Q: The target is a transcriptional regulator of the PadR-like family.

Target sequence: MKKNEQLTDLMFYIMSALAKPRHGYAMMNLIEETSNGLITIGPASMYTIIKKLLNNQWIYLFDDSDSRRKVYTLTEQGRTILKEEIQLRKQMIQLAEQEMEER

Starting minibinder: MSDDDFSEEEKEGYKLFGELFDELYKEALDEDGDLDEEKADKVAEKFYKKIKKLSEEAYNAAKEALDIFLGEEYAKLFEKWAKEARAQ

A: None of these binders has been made or tested, so all structures and binding effects are predictions.

Q: The first mutant combines D3S and G71W, both in binder loops. D3 grazes target T48, and G71 lies lightly against target S67 through K70. What happens?

A: Computed binding goes down sharply, and no reliable bound structure emerges. Tryptophan may be too bulky for a turn so close to the target, though its effect cannot be separated from that of D3S. The starting design remains the template.

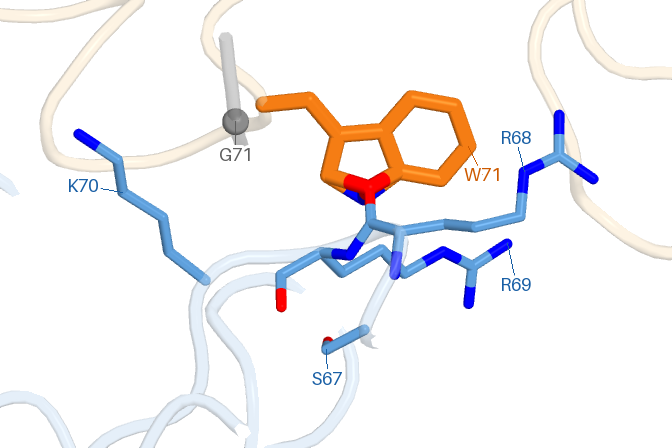
G71W beside target S67, R68, R69 and K70, with the old side chain gray, the new one orange and target residues blue. Throughout, dashed lines are the polar contacts of just the one model drawn; the text goes by what most predictions agree on, which may be fewer bonds.

Q: What about G18L with I68L? G18, in helix 1, skims target P43 and A44. I68, in helix 3, rests on target Y47 and has a backbone hydrogen bond with Y72.

A: The pair is predicted to destabilize the complex severely. The binder's placement is uncertain, but one possibility is that position 18 has no room for leucine.

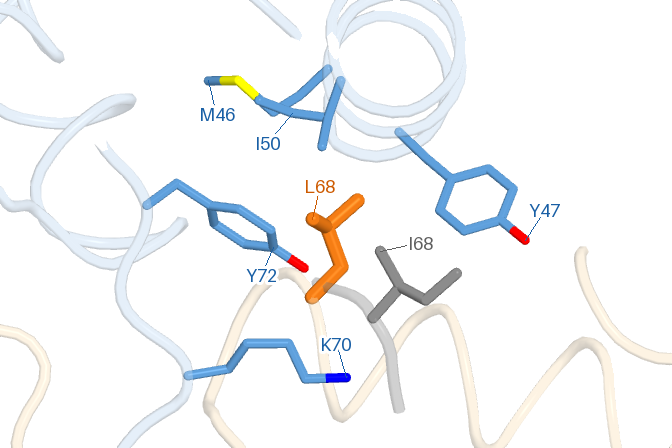
I68L among target M46, Y47, I50, K70 and Y72.

Q: Next come Y14F and D67Y. Y14, in helix 1, lies against target Y47 and hydrogen-bonds to K51, while D67, in helix 3, forms a salt bridge with target K70.

A: The modelled interaction gets weaker. F14 contacts target Y47 and T48 but cannot hydrogen-bond to K51, which also loses touch with binder F6. Y67 leans on target K70 and hydrogen-bonds to it, perhaps a poor substitute for a charge pair.

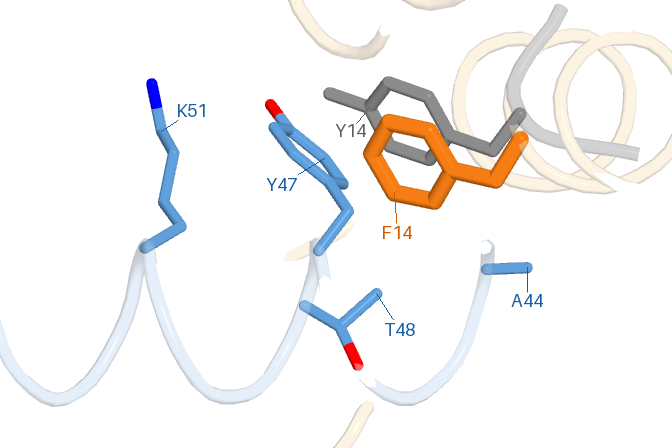
Y14F with target A44, Y47, T48 and K51.

Q: And I68Q alone, replacing the isoleucine that meets target Y47 and Y72?

A: Computed binding is essentially unchanged, so the template stays. Glutamine keeps those contacts and adds a hydrogen bond to target Y47, while binder E64 loses its own. Binder F17 and F69 gain contact with that ring, but F69 leaves target M28. These exchanges may cancel out.

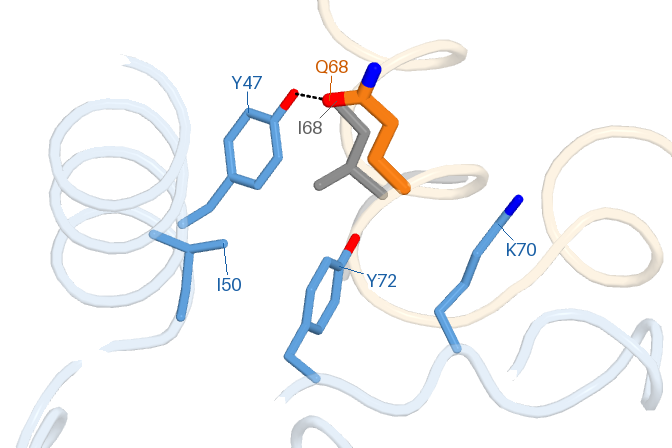
I68Q with target Y47, I50, K70 and Y72.

Q: Binder A65, in helix 3, also sits against target Y47. How does A65L fare?

A: It brings a large predicted loss, with no dependable binding arrangement. Alanine's methyl group probably fits a tight space beside the ring, where leucine would push the proteins apart.

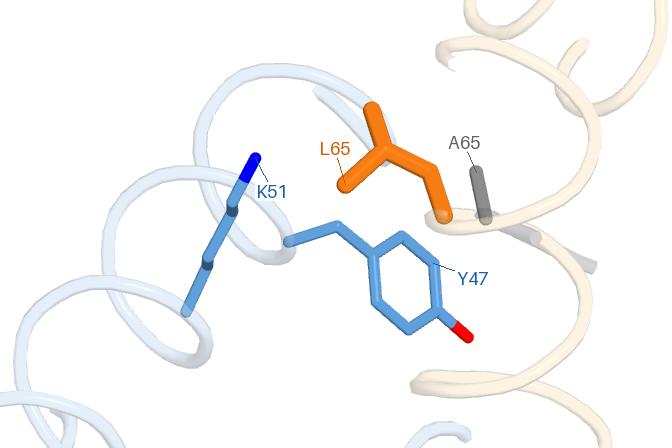
A65L near target Y47 and K51.

Q: What do G18F and F21A do in helix 1? G18 is just within reach of target P43 and A44, and F21 presses on target Y25, M28 and P43.

A: They are predicted to impair binding greatly, and the binder finds no convincing position. Crowding at 18, lost nonpolar contact at 21, or both could be responsible.

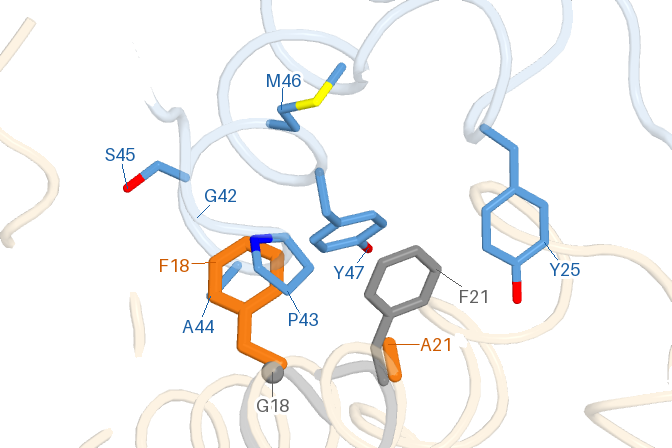
G18F and F21A laid onto the earlier design's pose, with target Y25 and G42 through Y47.

Q: Suppose M1R accompanies F21R. Binder M1, at the chain's start, brushes target K51, K52 and N55, and F21 covers target Y25, M28 and P43.

A: Computed binding goes down, and the new contacts cannot be placed with confidence. A charged arginine plausibly suits that largely nonpolar patch poorly, although M1R also adds positive charge near target lysines.

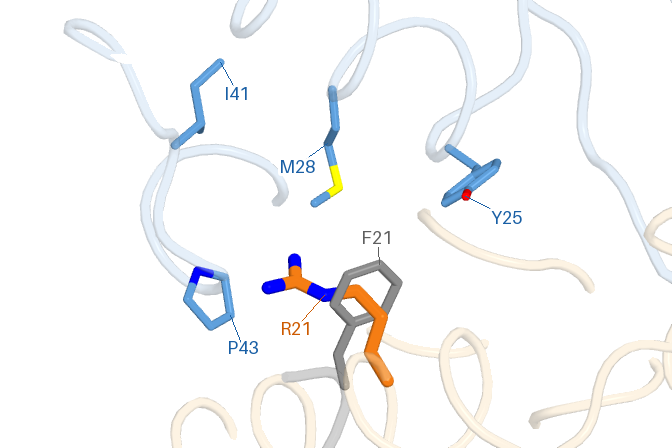
F21R with target Y25, M28, I41 and P43.

Q: How about F17S with G18Y? In helix 1, F17 rests on target P43 and A44, which G18 only grazes.

A: This is a predicted loss, without a trustworthy bound structure. An aromatic ring at 18 apparently cannot stand in for the one removed at 17, but either mutation could be the cause.

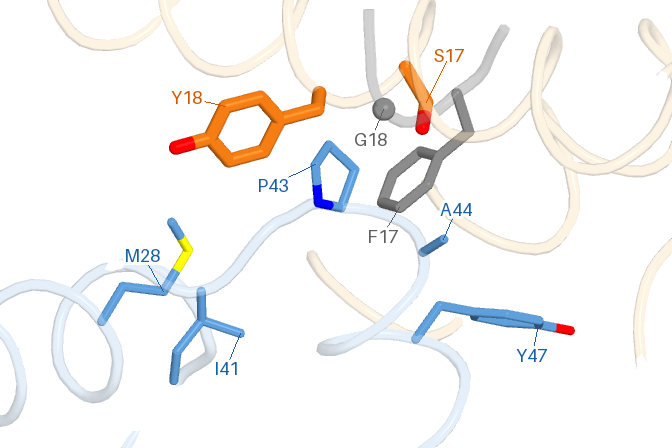
F17S and G18Y with target M28, I41, P43, A44 and Y47.

Q: Now Y14F is paired with I68T. Both old residues touch target Y47; Y14 also hydrogen-bonds to target K51, and I68 has the backbone bond with Y72.

A: The modelled interaction gets stronger, and this mutant becomes the template. F14 lies against target Y47 and T48, and T68 preserves isoleucine's contacts. Binder E73 gains a hydrogen bond to target S67, while binder E64 loses its bond to Y47 and binder F6 leaves K51. Threonine, branched like isoleucine but smaller, may fit more comfortably, though neither mutation is isolated. The result also casts suspicion on D67Y in the earlier Y14F pair.

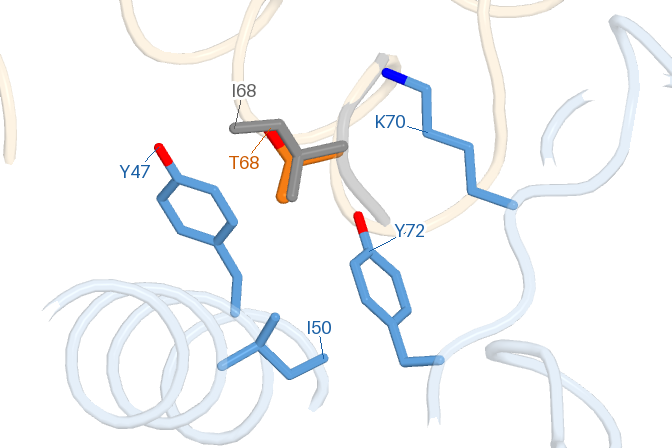
I68T with target Y47, I50, K70 and Y72.

Q: Binder E72, in helix 4, shares a backbone hydrogen bond with target S67. What does E72P do?

A: It is predicted to destabilize the complex. Proline touches S67 but has no amide hydrogen to donate, and the bond disappears. Binder L70 also loses its backbone bond to target R69, and binder E73 loses some contact with S67. The pairing along this target loop seems to loosen.

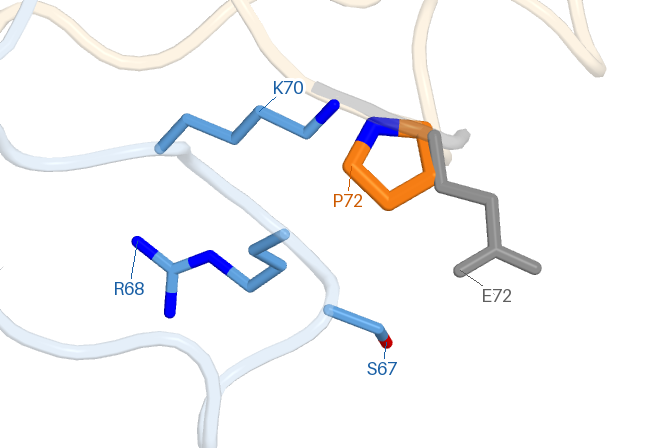
E72P beside target S67, R68 and K70.

Q: What of F14A and A65V? Binder F14 contacts target Y47 and T48, and binder A65 adjoins the same tyrosine.

A: Computed binding drops steeply, leaving no well-defined complex. Removing the ring may leave a gap, while valine may crowd position 65, as leucine appears to. Their shares of the loss are unknown.

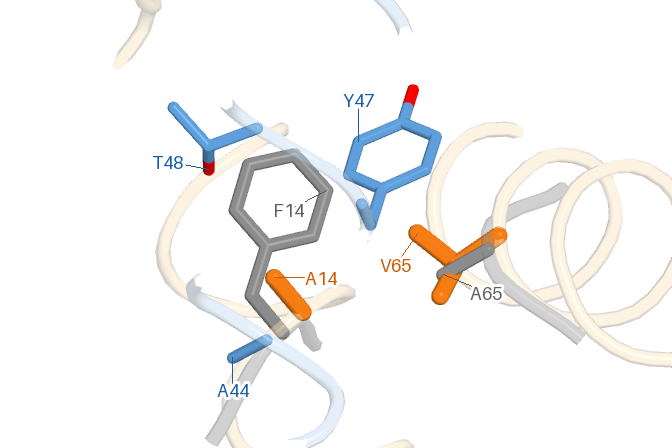
F14A and A65V with target A44, Y47 and T48.

Q: M1Q and F6Y both fall in the binder's opening loop. In this template M1 has no consistent partner, and F6 rests on target T48. What is the outcome?

A: Together they are predicted to improve binding, and both enter the template. Y6 still rests on T48, Q1 has no settled contact, and binder D22 eases away from target P43. These contacts do not explain the gain.

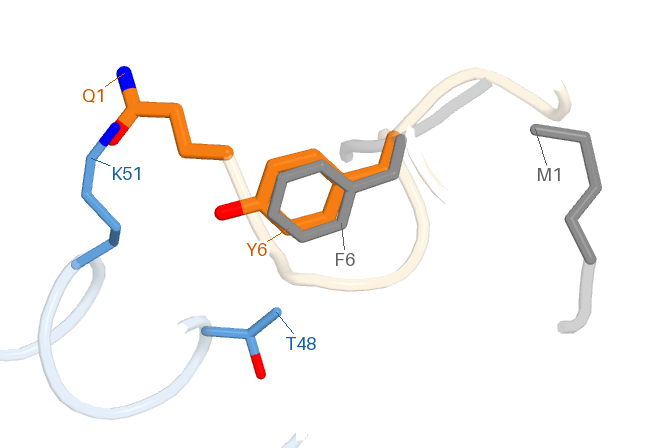
F6Y and M1Q with target T48 and K51.

Q: Then take D22V with T68Q. D22, in helix 1, now only skims target P43, while binder T68 meets target Y47 and has the backbone bond with Y72.

A: The modelled interaction gets much weaker. V22 settles on P43, and Q68 keeps the backbone bond but leaves Y47, which binder F69 now touches. Since glutamine at 68 is tolerated in the starting design, the cost may come from giving up threonine, removing the acid at 22, or both.

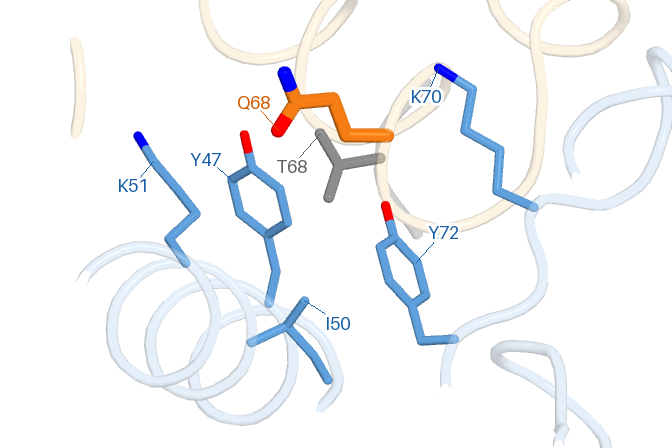
T68Q with target Y47, I50, K51, K70 and Y72.

Q: E73K reverses a charge in helix 4, where E73 has a backbone hydrogen bond with target S67 and lies along S67 and R68. Does it matter?

A: Computed binding holds about level, and the template keeps E73. Lysine makes the same contacts, suggesting that the backbone matters more here than the charge.

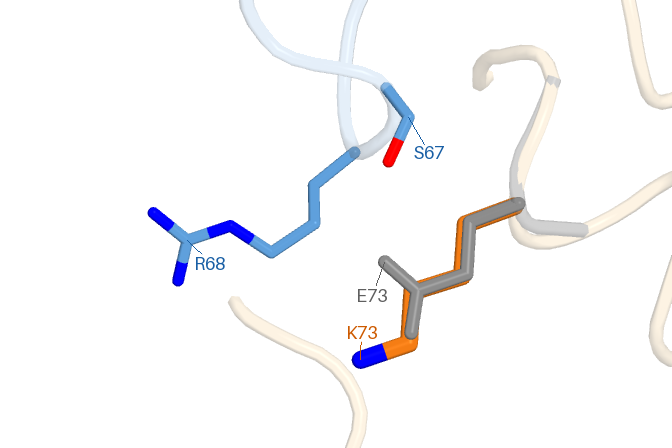
E73K beside target S67 and R68.

Q: And L70H with E73Q? L70, at the end of helix 3, pairs its backbone with target R69 and K70, while E73 engages target S67 and R68.

A: The predicted loss is large. Q73 keeps its contacts. H70 touches and hydrogen-bonds to target Y25, retaining the R69 bond but losing the one to K70. The binder's own Y25 gains contact with target M28 and N29, while its F14 and F69 leave target T48 and M28, respectively. Histidine is the likelier cause, perhaps by shifting how the binder sits.

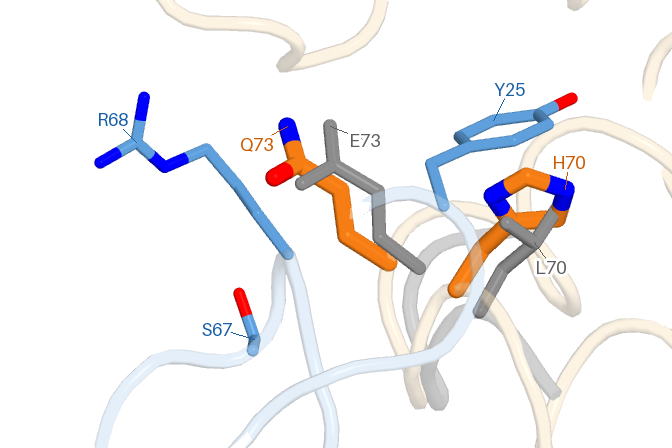
L70H and E73Q with target Y25, S67 and R68.

Q: What about L70V alone, at that same backbone link to target R69 and K70?

A: There is no appreciable change in computed binding, so leucine stays. V70 keeps the K70 bond and drops the R69 bond, and binder D22 returns to target P43. Together with the histidine mutant, this suggests that the K70 bond is the more valuable.

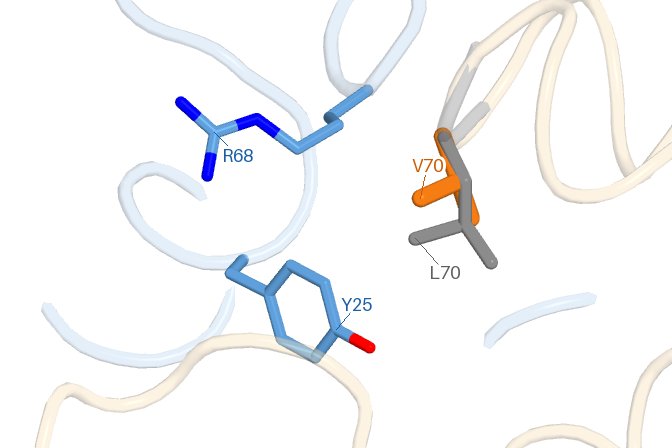
L70V with target Y25 and R68.

Q: E64Q and D67W change helix 3, where E64 forms a salt bridge with target K51 and D67 with target K70. How does that go?

A: It is predicted to impair binding severely. Q64 merely brushes target Y47, W67 lies against K70 without pairing its charge, and binder L70 loses its backbone bond to that lysine. The acids probably help anchor the helix, though their separate contributions are unresolved.

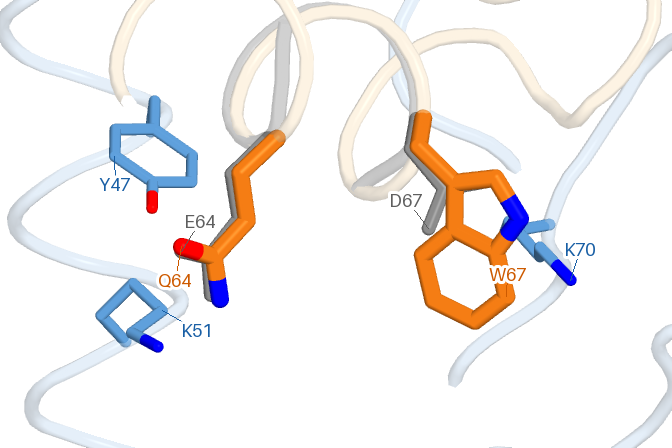
E64Q and D67W with target Y47, K51 and K70.

Q: Consider F69V with G71Q. F69, in helix 3, nestles among target G24, M28, M46 and I50, and G71 lightly meets the target's S67 to K70 loop.

A: Computed binding falls a long way. V69 touches target M46 and Y47 and forms a backbone bond with G24, but does not reach M28 or I50. Q71 presses on target R68 and R69. Despite some new contacts elsewhere, binder E72 and E73 lose their backbone bonds to target S67. An underfilled pocket and a disturbed turn are both plausible causes.

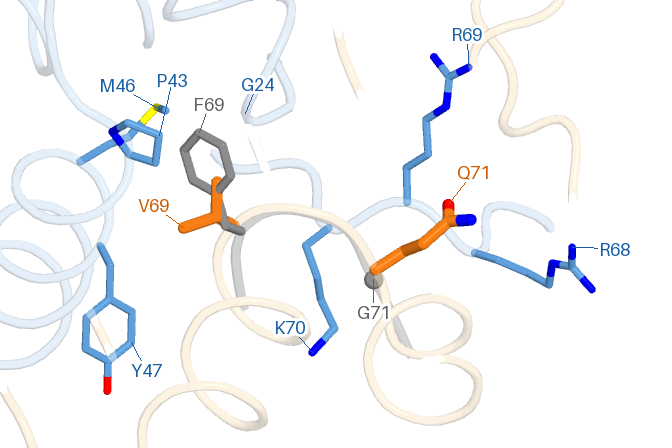
F69V and G71Q with target G24, P43, M46, Y47 and R68 through K70.

Q: What does F21V do, replacing the helix 1 ring that covers target Y25, M28 and P43?

A: It is predicted to stabilize the complex and joins the template. V21 gives up M28, keeps the other contacts and adds a backbone hydrogen bond with target Y25. Binder F17, D22 and Y25 gain contact with target Y47, P43 and N29, respectively. A compact nonpolar group may let the helix settle closer, whereas alanine may offer too little surface and arginine brings a charge.

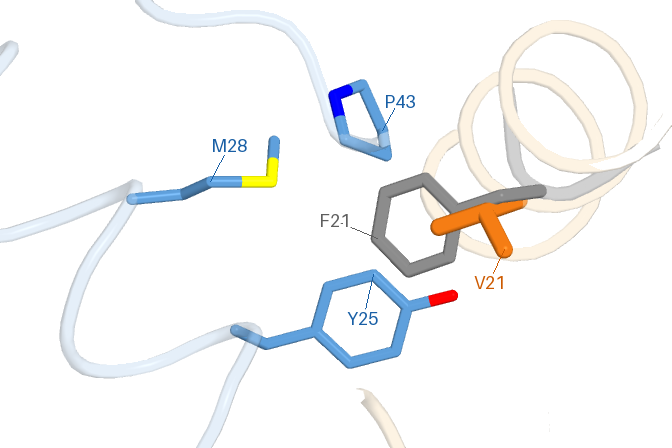
F21V with target Y25, M28 and P43.

Q: Which design comes out best overall?

A: The one carrying M1Q, F6Y, Y14F, F21V and I68T. It shows a large predicted gain over the start, and its interface is modelled with confidence.

Final sequence: QSDDDYSEEEKEGFKLFGELVDELYKEALDEDGDLDEEKADKVAEKFYKKIKKLSEEAYNAAKEALDTFLGEEYAKLFEKWAKEARAQ

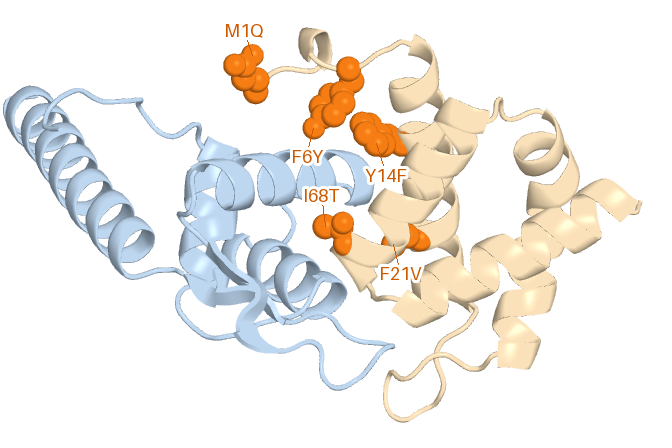
The whole final complex, with the target pale blue, the binder pale orange and side chains that differ from the start as orange spheres.

Q: So what does this target want from a binder?

A: The predictions favor closely fitted nonpolar cover over target Y25, M28, P43, M46 and Y47. On the binder, that means phenylalanines at 14, 17 and 69, a compact valine at 21, alanine at 65 and probably threonine at 68. Around this core, they favor acids at binder 64 and 67 facing target K51 and K70, and backbone hydrogen bonds from binder 70, 72 and 73 to the target's S67 to K70 loop. Leucine or valine serves at 70, and 73 tolerates either charge.

They argue against leucine at binder 65 and proline at 72. With less certainty, because the mutations come in pairs, they also disfavor replacing the glycines at 18 and 71 with larger residues, shrinking those phenylalanines, neutralizing the acids at 22, 64 and 67, and placing alanine or arginine at 21, valine at 65 or histidine at 70.